# Nanobody substitutions against an LprI-like domain protein

The target was a Hyphomicrobiales protein containing a lysozyme inhibitor LprI-like N-terminal domain, and the sequence used may represent just one domain of it. The site lay on helices and mixed aromatic and aliphatic side chains with charged and polar ones.

Target sequence: MDRCASRQYWAADAELNQVYKQVMAAMQPKDQDALRQAQRAWIRNRDQQCTASSKPAEGGSMQPLLIINCVTQWTISRTAELKKMMPPSGK

Starting nanobody (VHH): QVQLVETGGGLVQAGGSLRLSCVASGGTSDIYAMGWFRQAPGKERDFVAGILFLWDSTYYQDSVKGRFTISRDNAKNTVYLQMNSLKPEDTAVYYCKAGPTGPNPSTDDFEVWGRGTLVTVSS

Folding the sequences together gives this model.
């Protein structure tokens, strides 16, 4: 169980970072800073929300699984949002 | 720029132990996770063990649970993999990975890998 969730986390994190880098490279410098700030705020919000959602299992053996699944889902969703910022193919 | 250096690999007989170290240096304040992966000859690189820093939660591949322990030293930006009861099927190059996010404004780099350390377990 932990192995599957761990593979999903590392794959989702890698995909987010790849897409973020692609979106950043396609932006003008004036828009890049806004994206950096948005991404930092998103990370803080994800971590805060996943801490909160795992709290019912605090101290138990299920808490690590709730955390990593929450972080993974937030990360997958953010990647989809960032892909919508990609310019059309051929730009 | 984050750099990862693995040490501690070598040749060991089945049933033996090794301790791998991964030292992170450079821009390390934004590392959110570190993990160990391994690649046996002719196989894809596969997850072994990982740790999420904010919660200190640890995760293991089923085949290594109870034999391997991941830990870290916060003061030294170092992650360890204690490997006990080693088997010939544990033979692989072991890689350390850090998960810095693209939000780091000085690098905007994606995933960071070490160069790897070879572990050979003889039967």
């Amino acid at each position: 169980m932990d192995r599957c969730a761990s593979r999903q986390y590392w794959a989702a994190d890698a995909e987010l970072n790849q897409v973020y880098k692609q979106v950043m490279a396609a932006m003008q410098p004036k828009d890049q800073d806004a994206l950096r700030q948005a991404q930092r705020a998103w990370i803080r919000n994800r971590d805060q929300q996943c801490t909160a959602s795992s709290k019912p299992a605090e101290g138990g053996s299920m808490q690590p699984l709730l955390i990593i699944n929450c972080v993974t889902q937030w990360t997958i969703s953010r990647t989809a949002e960032l892909k919508k910022m990609m310019p059309p193919s051929g730009k | 720029q984050v750099q990862l250096v693995e040490t501690g690999g070598g040749l060991v007989q089945a049933g033996g132990s090794l301790r791998l170290s991964c030292v992170a240096s450079g821009g390390t304040s934004d590392i959110y996770a570190m993990g160990w992966f391994r690649q046996a000859p002719g196989k894809e690189r596969d997850f072994v063990a990982g740790i999420l820093f904010l919660w200190d939660s640890t995760y293991y591949q089923d085949s290594v649970k109870g034999r391997f322990t991941i830990s870290r030293d916060n003061a030294k930006n170092t992650v360890y993999l204690q490997m006990n009861s080693l088997k010939p099927e544990d033979t692989a190059v072991y890689y350390c990975k850090a998960g810095p996010t693209g939000p780091n404004p000085s690098t905007d780099d994606f995933e960071v890998w070490g160069r790897g350390t070879l572990v050979t377990v003889s039967s």

All structures and binding effects here were computed, and only experiments could confirm them. Residues are numbered sequentially along each chain, without an antibody numbering scheme. Each mutant was built on and compared with the best design so far, called the reference, which at first was the starting nanobody.

## 1. G35F/W55K

G35F/W55K was predicted to be severely damaging, and no reliable complex emerged. In the reference, G35 in CDR1 grazed target W10, while W55 in CDR2 lay against target D47, I67 and V71 and hydrogen-bonded to T51. Lysine probably covered that partly hydrophobic patch poorly, and phenylalanine may have crowded W10, but the effects could not be separated.

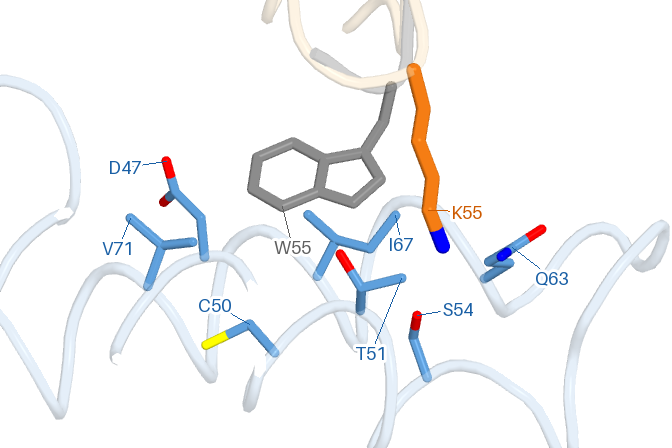
W55K laid onto the reference pose near target D47, T51, I67 and V71, with the old side chain gray, the new one orange and target residues blue. In every panel, a dashed line is a polar contact in that particular model; only those that persist from model to model count as bonds in the text.

## 2. T101W/G102F

The CDR3 pair T101W/G102F scored far below the reference. T101 had only brushed target I43, and G102 had no lasting contact. The mutant could not be placed with confidence, perhaps because adjacent aromatic rings were too bulky for this stretch of loop.

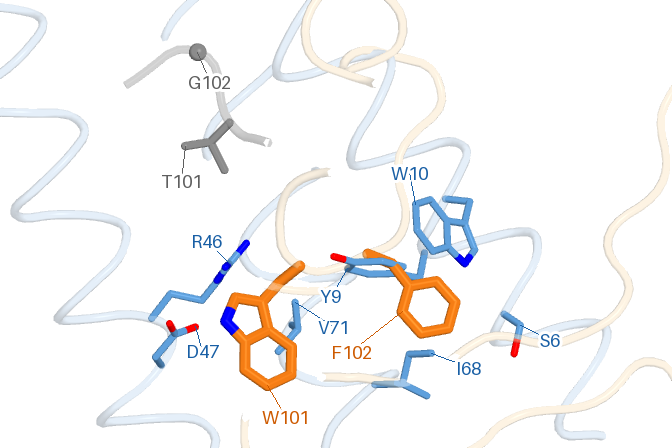
T101W/G102F laid onto the reference pose, with target Y9, W10, R46 and D47.

## 3. S57F/Y59K

S57F/Y59K, in CDR2, came out behind in the prediction, with a different binding pose. S57 had touched target P64, and F57 reached I68 as well. Y59 had rested on P64 and I68 and hydrogen-bonded to the P64 backbone, whereas K59 lay against target W10. The new phenyl ring apparently did not make up for the tyrosine's combination of packing and hydrogen bonding.

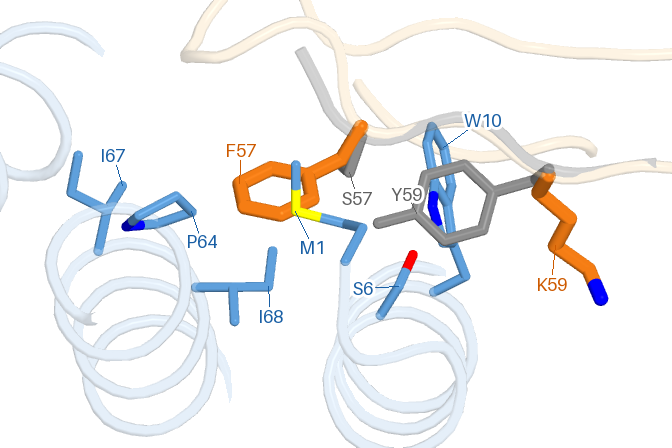
S57F/Y59K with the old binder laid onto the new pose, showing target W10, P64 and I68.

## 4. P105Y

P105Y was computed to be strongly unfavorable. This CDR3 proline had sat against target R40, and with tyrosine there was no dependable model of the complex. Proline restricts the backbone, so the loop may have lost a useful shape, or it may have lacked room for the larger ring.

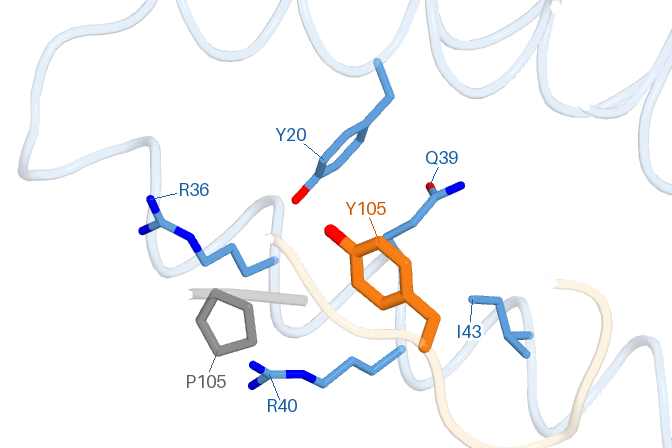
P105Y laid onto the reference pose, near target R36, Q39, R40 and I43.

## 5. K97R/G102Q

K97R/G102Q was predicted to boost binding and became the reference. At the base of CDR3, R97 kept the lysine's contact with target W10 and added a salt bridge to D13. Q102 lay against target R40, where glycine had offered no stable contact. Either addition could have outweighed the loss of a salt bridge between framework K65 and target D2.

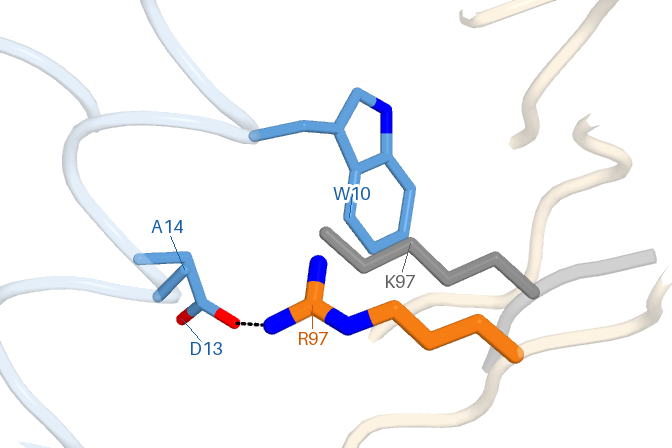
K97R beside target W10, D13 and A14.

## 6. W55F/D108K

W55F/D108K fell far behind in the prediction, leaving the binding mode uncertain. W55 had covered target D47, C50, I67 and V71 and hydrogen-bonded to T51, a bond that a phenylalanine side chain cannot make. D108 in CDR3 had touched target M24 and formed a salt bridge with R36, which lysine would be expected to repel. Either change could have been responsible.

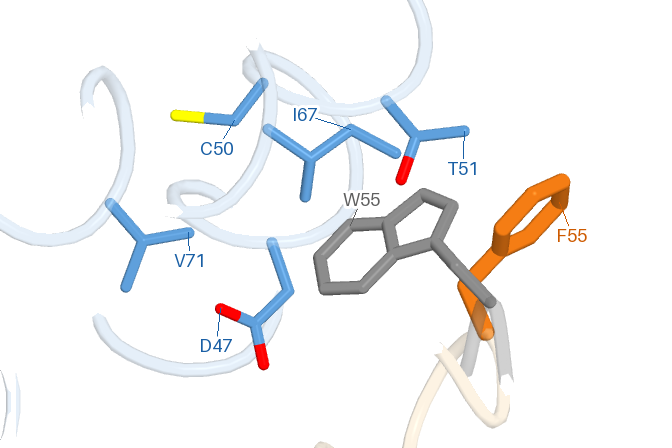
W55F among target D47, C50, T51, I67 and V71.

## 7. L52V/F110N

L52V/F110N was predicted to diminish binding sharply and yielded no trustworthy complex. L52 in CDR2 had leaned on target Y9. F110 in CDR3 had contacted target Y20, Q39 and I43, with its backbone hydrogen-bonded to N17. Both substitutions removed hydrophobic surface, a plausible shared cause.

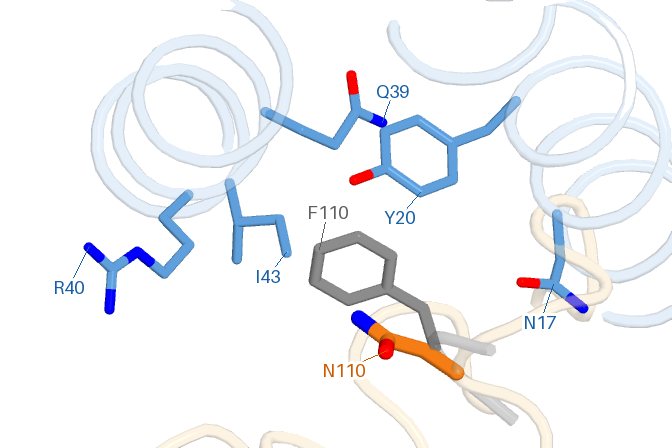
F110N laid onto the reference pose, with target N17, Y20, Q39 and I43.

## 8. R97V

R97V scored far below the reference, and its placement on the target was unresolved. Arginine had lain along target W10 and paired with D13. Short, branched and uncharged, valine probably could neither reach across the indole ring nor complement the nearby acid.

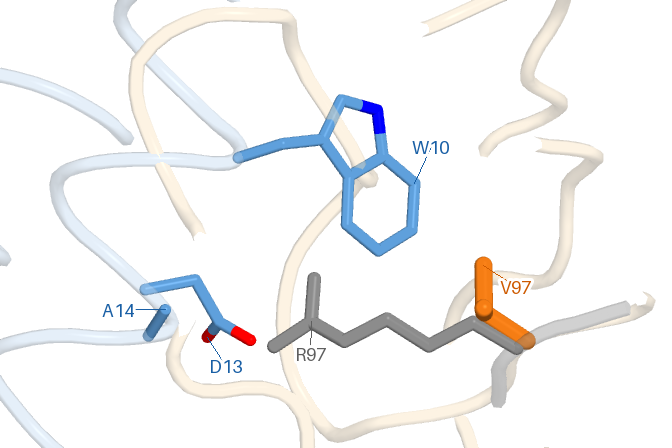
R97V laid onto the reference pose, near target W10, D13 and A14.

## 9. A33T/T107G

A33T/T107G was computed to be unfavorable. In CDR1, T33 touched target W10 just as alanine had. In CDR3, T107 had skimmed target K21, and G107 had only glancing contact with Y20, K21 and M24. Neighboring D108 lost its contact with target M24 and its salt bridge to R36, suggesting that glycine may have loosened the loop, though a cost from T33 remained possible.

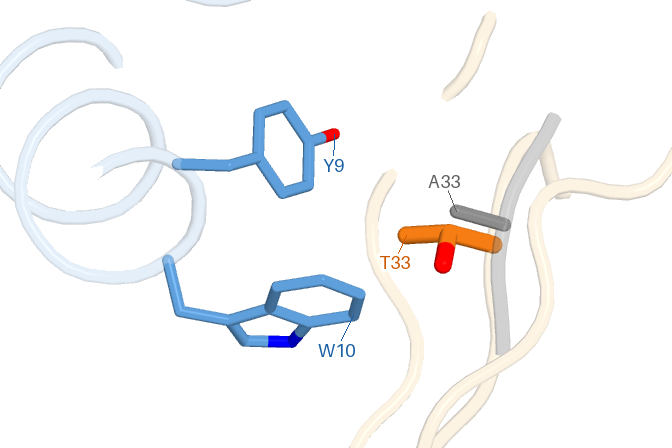
A33T beside target Y9 and W10.

## 10. Y32R

Y32R was predicted to be advantageous and was carried forward. In the reference, this CDR1 tyrosine had touched and hydrogen-bonded to target D13. Arginine instead ran along target I43 and formed a salt bridge with D47, so its aliphatic stem and charged tip each seemed well matched. Binder P100 also gained contact with I43 and D109 hydrogen-bonded to target N17, while L52 left target Y9.

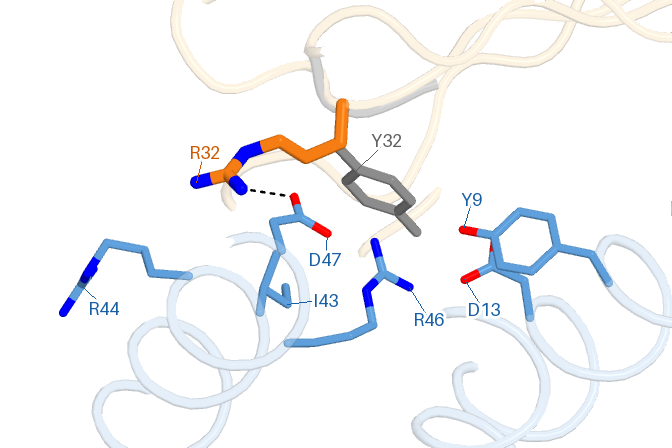
Y32R with target D13, I43, R46 and D47.

## 11. L54S/R97K

L54S/R97K came out ahead in the prediction and became the reference. In CDR2, S54 kept the leucine's contact with target D47 and added a hydrogen bond, plausibly a better match for an acid. The restored K97 stayed on target W10 without the D13 salt bridge, which was evidently dispensable here.

Elsewhere, binder A33 and L52 regained target Y9, and L52 reached I68. Binder F110 left target Q39 and I43, and E111 lost a hydrogen bond to N17. With so much rearranged, neither substitution could take sole credit.

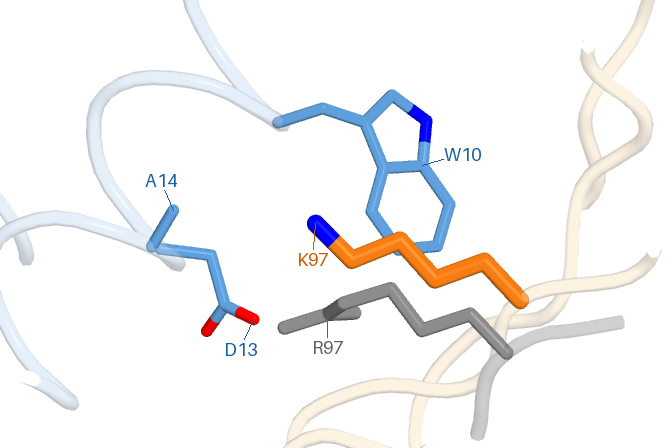
R97K beside target W10, D13 and A14.

## 12. E111S

E111S was predicted to be tolerated, with no clear gain, so the reference was kept. E111 in CDR3 had touched target A14 and N17 and hydrogen-bonded to the A14 backbone, but sat near the like charge of D13. S111 hydrogen-bonded to D13 and, through its backbone, to N17, while giving up A14. The backbone of binder D108 also gained a hydrogen bond to N17 as D109 lost one. These exchanges appeared to cancel out.

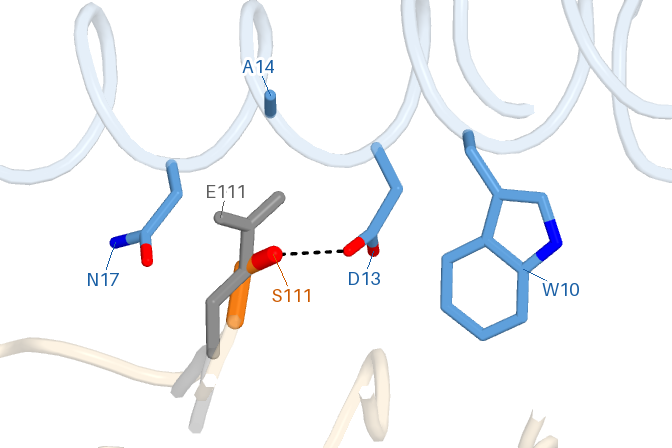
E111S near target D13, A14 and N17.

## 13. R32Y/A33Y

R32Y/A33Y was computed to be highly unfavorable. Y32 stayed against target I43 but could not keep the salt bridge to D47. A33 had nestled against target Y9 and W10, whereas Y33 contacted W10 and D13 and hydrogen-bonded to the latter.

Binder K97 gained a salt bridge to D13, but G99 lost its backbone hydrogen bond to Y9 and P100 left I43. Undoing Y32R probably explained part of the drop, and the bulk of Y33 may have displaced CDR3.

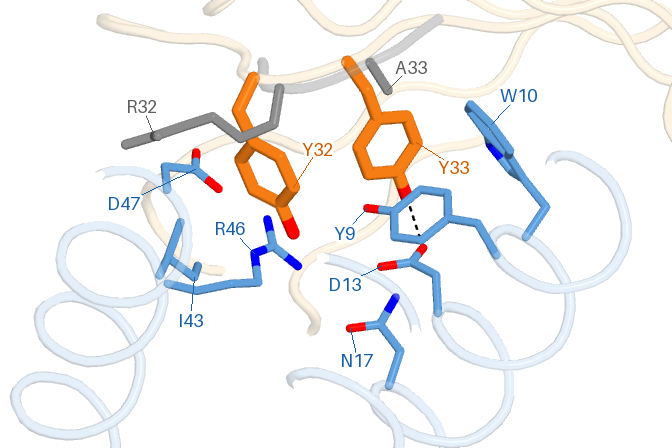
R32Y/A33Y with target Y9, W10, D13, I43 and D47.

## 14. P100H

P100H scored above the reference and replaced it. This CDR3 proline had contacted only target I43. Histidine extended to Q39 and W42 as well, and its backbone hydrogen-bonded to target D13. A larger ring and a backbone NH, which proline lacks, could both have helped.

The loop also resettled, bringing binder Q102 against target Y20, P103 against N17 and P105 against M24. Binder D108 left Y20 and M24, and G99 lost its backbone hydrogen bond to Y9.

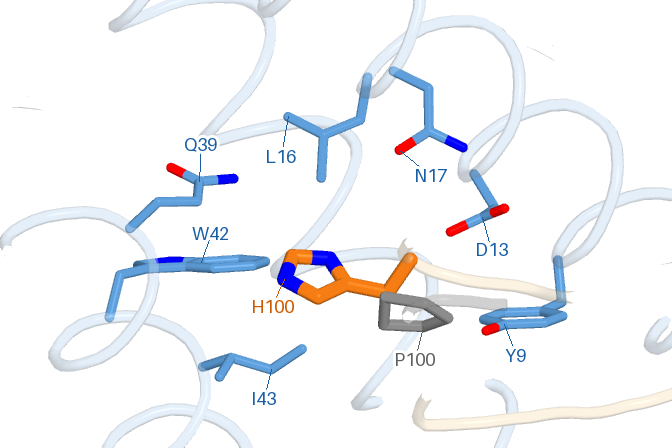
P100H among target D13, Q39, W42 and I43.

## 15. S54R

S54R was computed to be roughly neutral and was not adopted. R54 touched target D47 but lost the serine's hydrogen bond and formed no salt bridge, while binder R32 lost its own bridge to D47. A second arginine near this acid seemed to offer nothing extra, and the contacts did not explain why those losses cost so little.

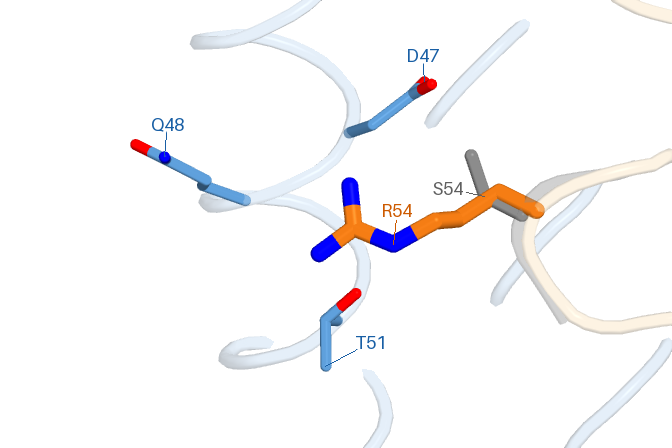
S54R near target D47, Q48 and T51.

## 16. K97D

K97D was predicted to be very damaging. Lysine had lain against target W10, but aspartate hardly reached it, and the binder moved on the target. Binder A33 lost Y9 and W10, D30 lost a salt bridge to target R40, and R32 approached the like charge of target R46. New contacts from binder L52 to W10 and Y59 to S6 did not compensate. Together with R97V, this suggested that position 97 needed a long, basic side chain.

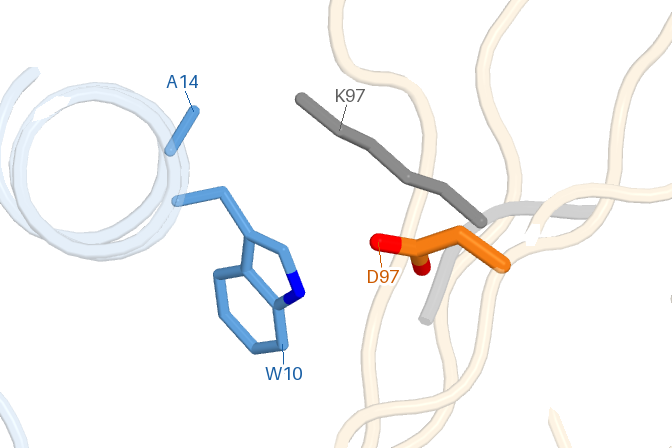
K97D beside target W10 and A14.

## 17. G99Y/F110N

The CDR3 pair G99Y/F110N came out far behind in the prediction. G99 had lightly touched target Y9, W10 and D13, and Y99 pressed against the latter two. F110 had rested on target N17 and Q18 with a backbone hydrogen bond to N17, whereas N110 hydrogen-bonded to Q18 and K21.

Binder T101 gained contact with target I43, but the D30 salt bridge to R40 vanished, as did the packing of S54 against D47 and W55 against C50. Crowding by tyrosine, loss of the phenyl ring, or both may have unsettled the interface.

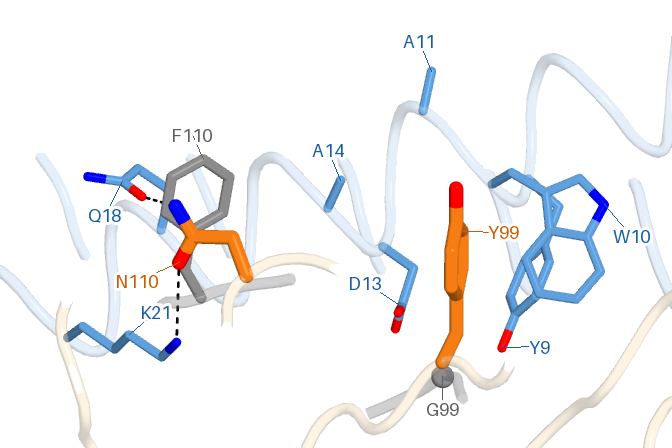
G99Y/F110N with target Y9, W10, D13, Q18 and K21.

## The resulting design

The best design was the reference from mutant 14, which differed from the start by Y32R/L54S/P100H/G102Q. It scored far above the starting nanobody, and its interface was predicted with confidence.

Final sequence: QVQLVETGGGLVQAGGSLRLSCVASGGTSDIRAMGWFRQAPGKERDFVAGILFSWDSTYYQDSVKGRFTISRDNAKNTVYLQMNSLKPEDTAVYYCKAGHTQPNPSTDDFEVWGRGTLVTVSS

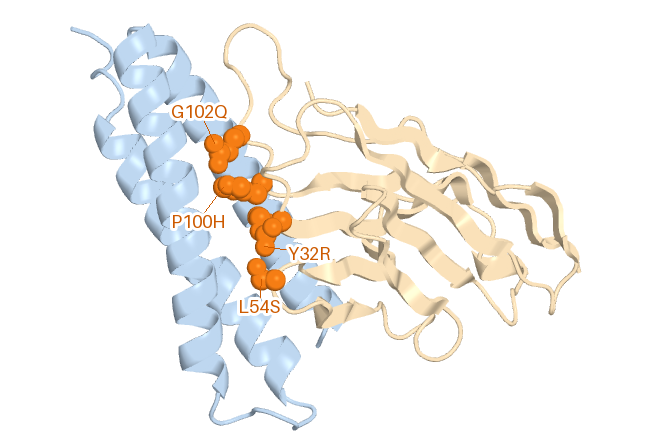
The whole final complex, with the target pale blue, the binder pale orange and side chains that differ from the start as orange spheres.

## What the predictions favored

The predictions favored enclosing target W10 with binder A33, framework F37 and F47, and a long, basic residue at 97. In CDR2, L52, W55 and Y59 covered the largely hydrophobic surface formed by target Y9, P64, I67, I68 and V71, with W55 and Y59 also supplying hydrogen bonds. Salt bridges joined binder D30, D46 and K65 to target R40, R7 and D2, respectively.

The clearest predicted gains came from arginine at 32, spanning target I43 and D47, and histidine at 100, against Q39, W42 and I43. Serine at 54 suited target D47 and glutamine at 102 hydrogen-bonded to Y20, though each arrived with another substitution. Positions 54 and 111 allowed some variation.

The predictions argued most directly against valine or aspartate at 97 and tyrosine in place of P105. Less certainly, because the substitutions came in pairs, they discouraged replacing W55, Y59 or F110, enlarging A33, and putting aromatic rings at 35, 99, 101 or 102.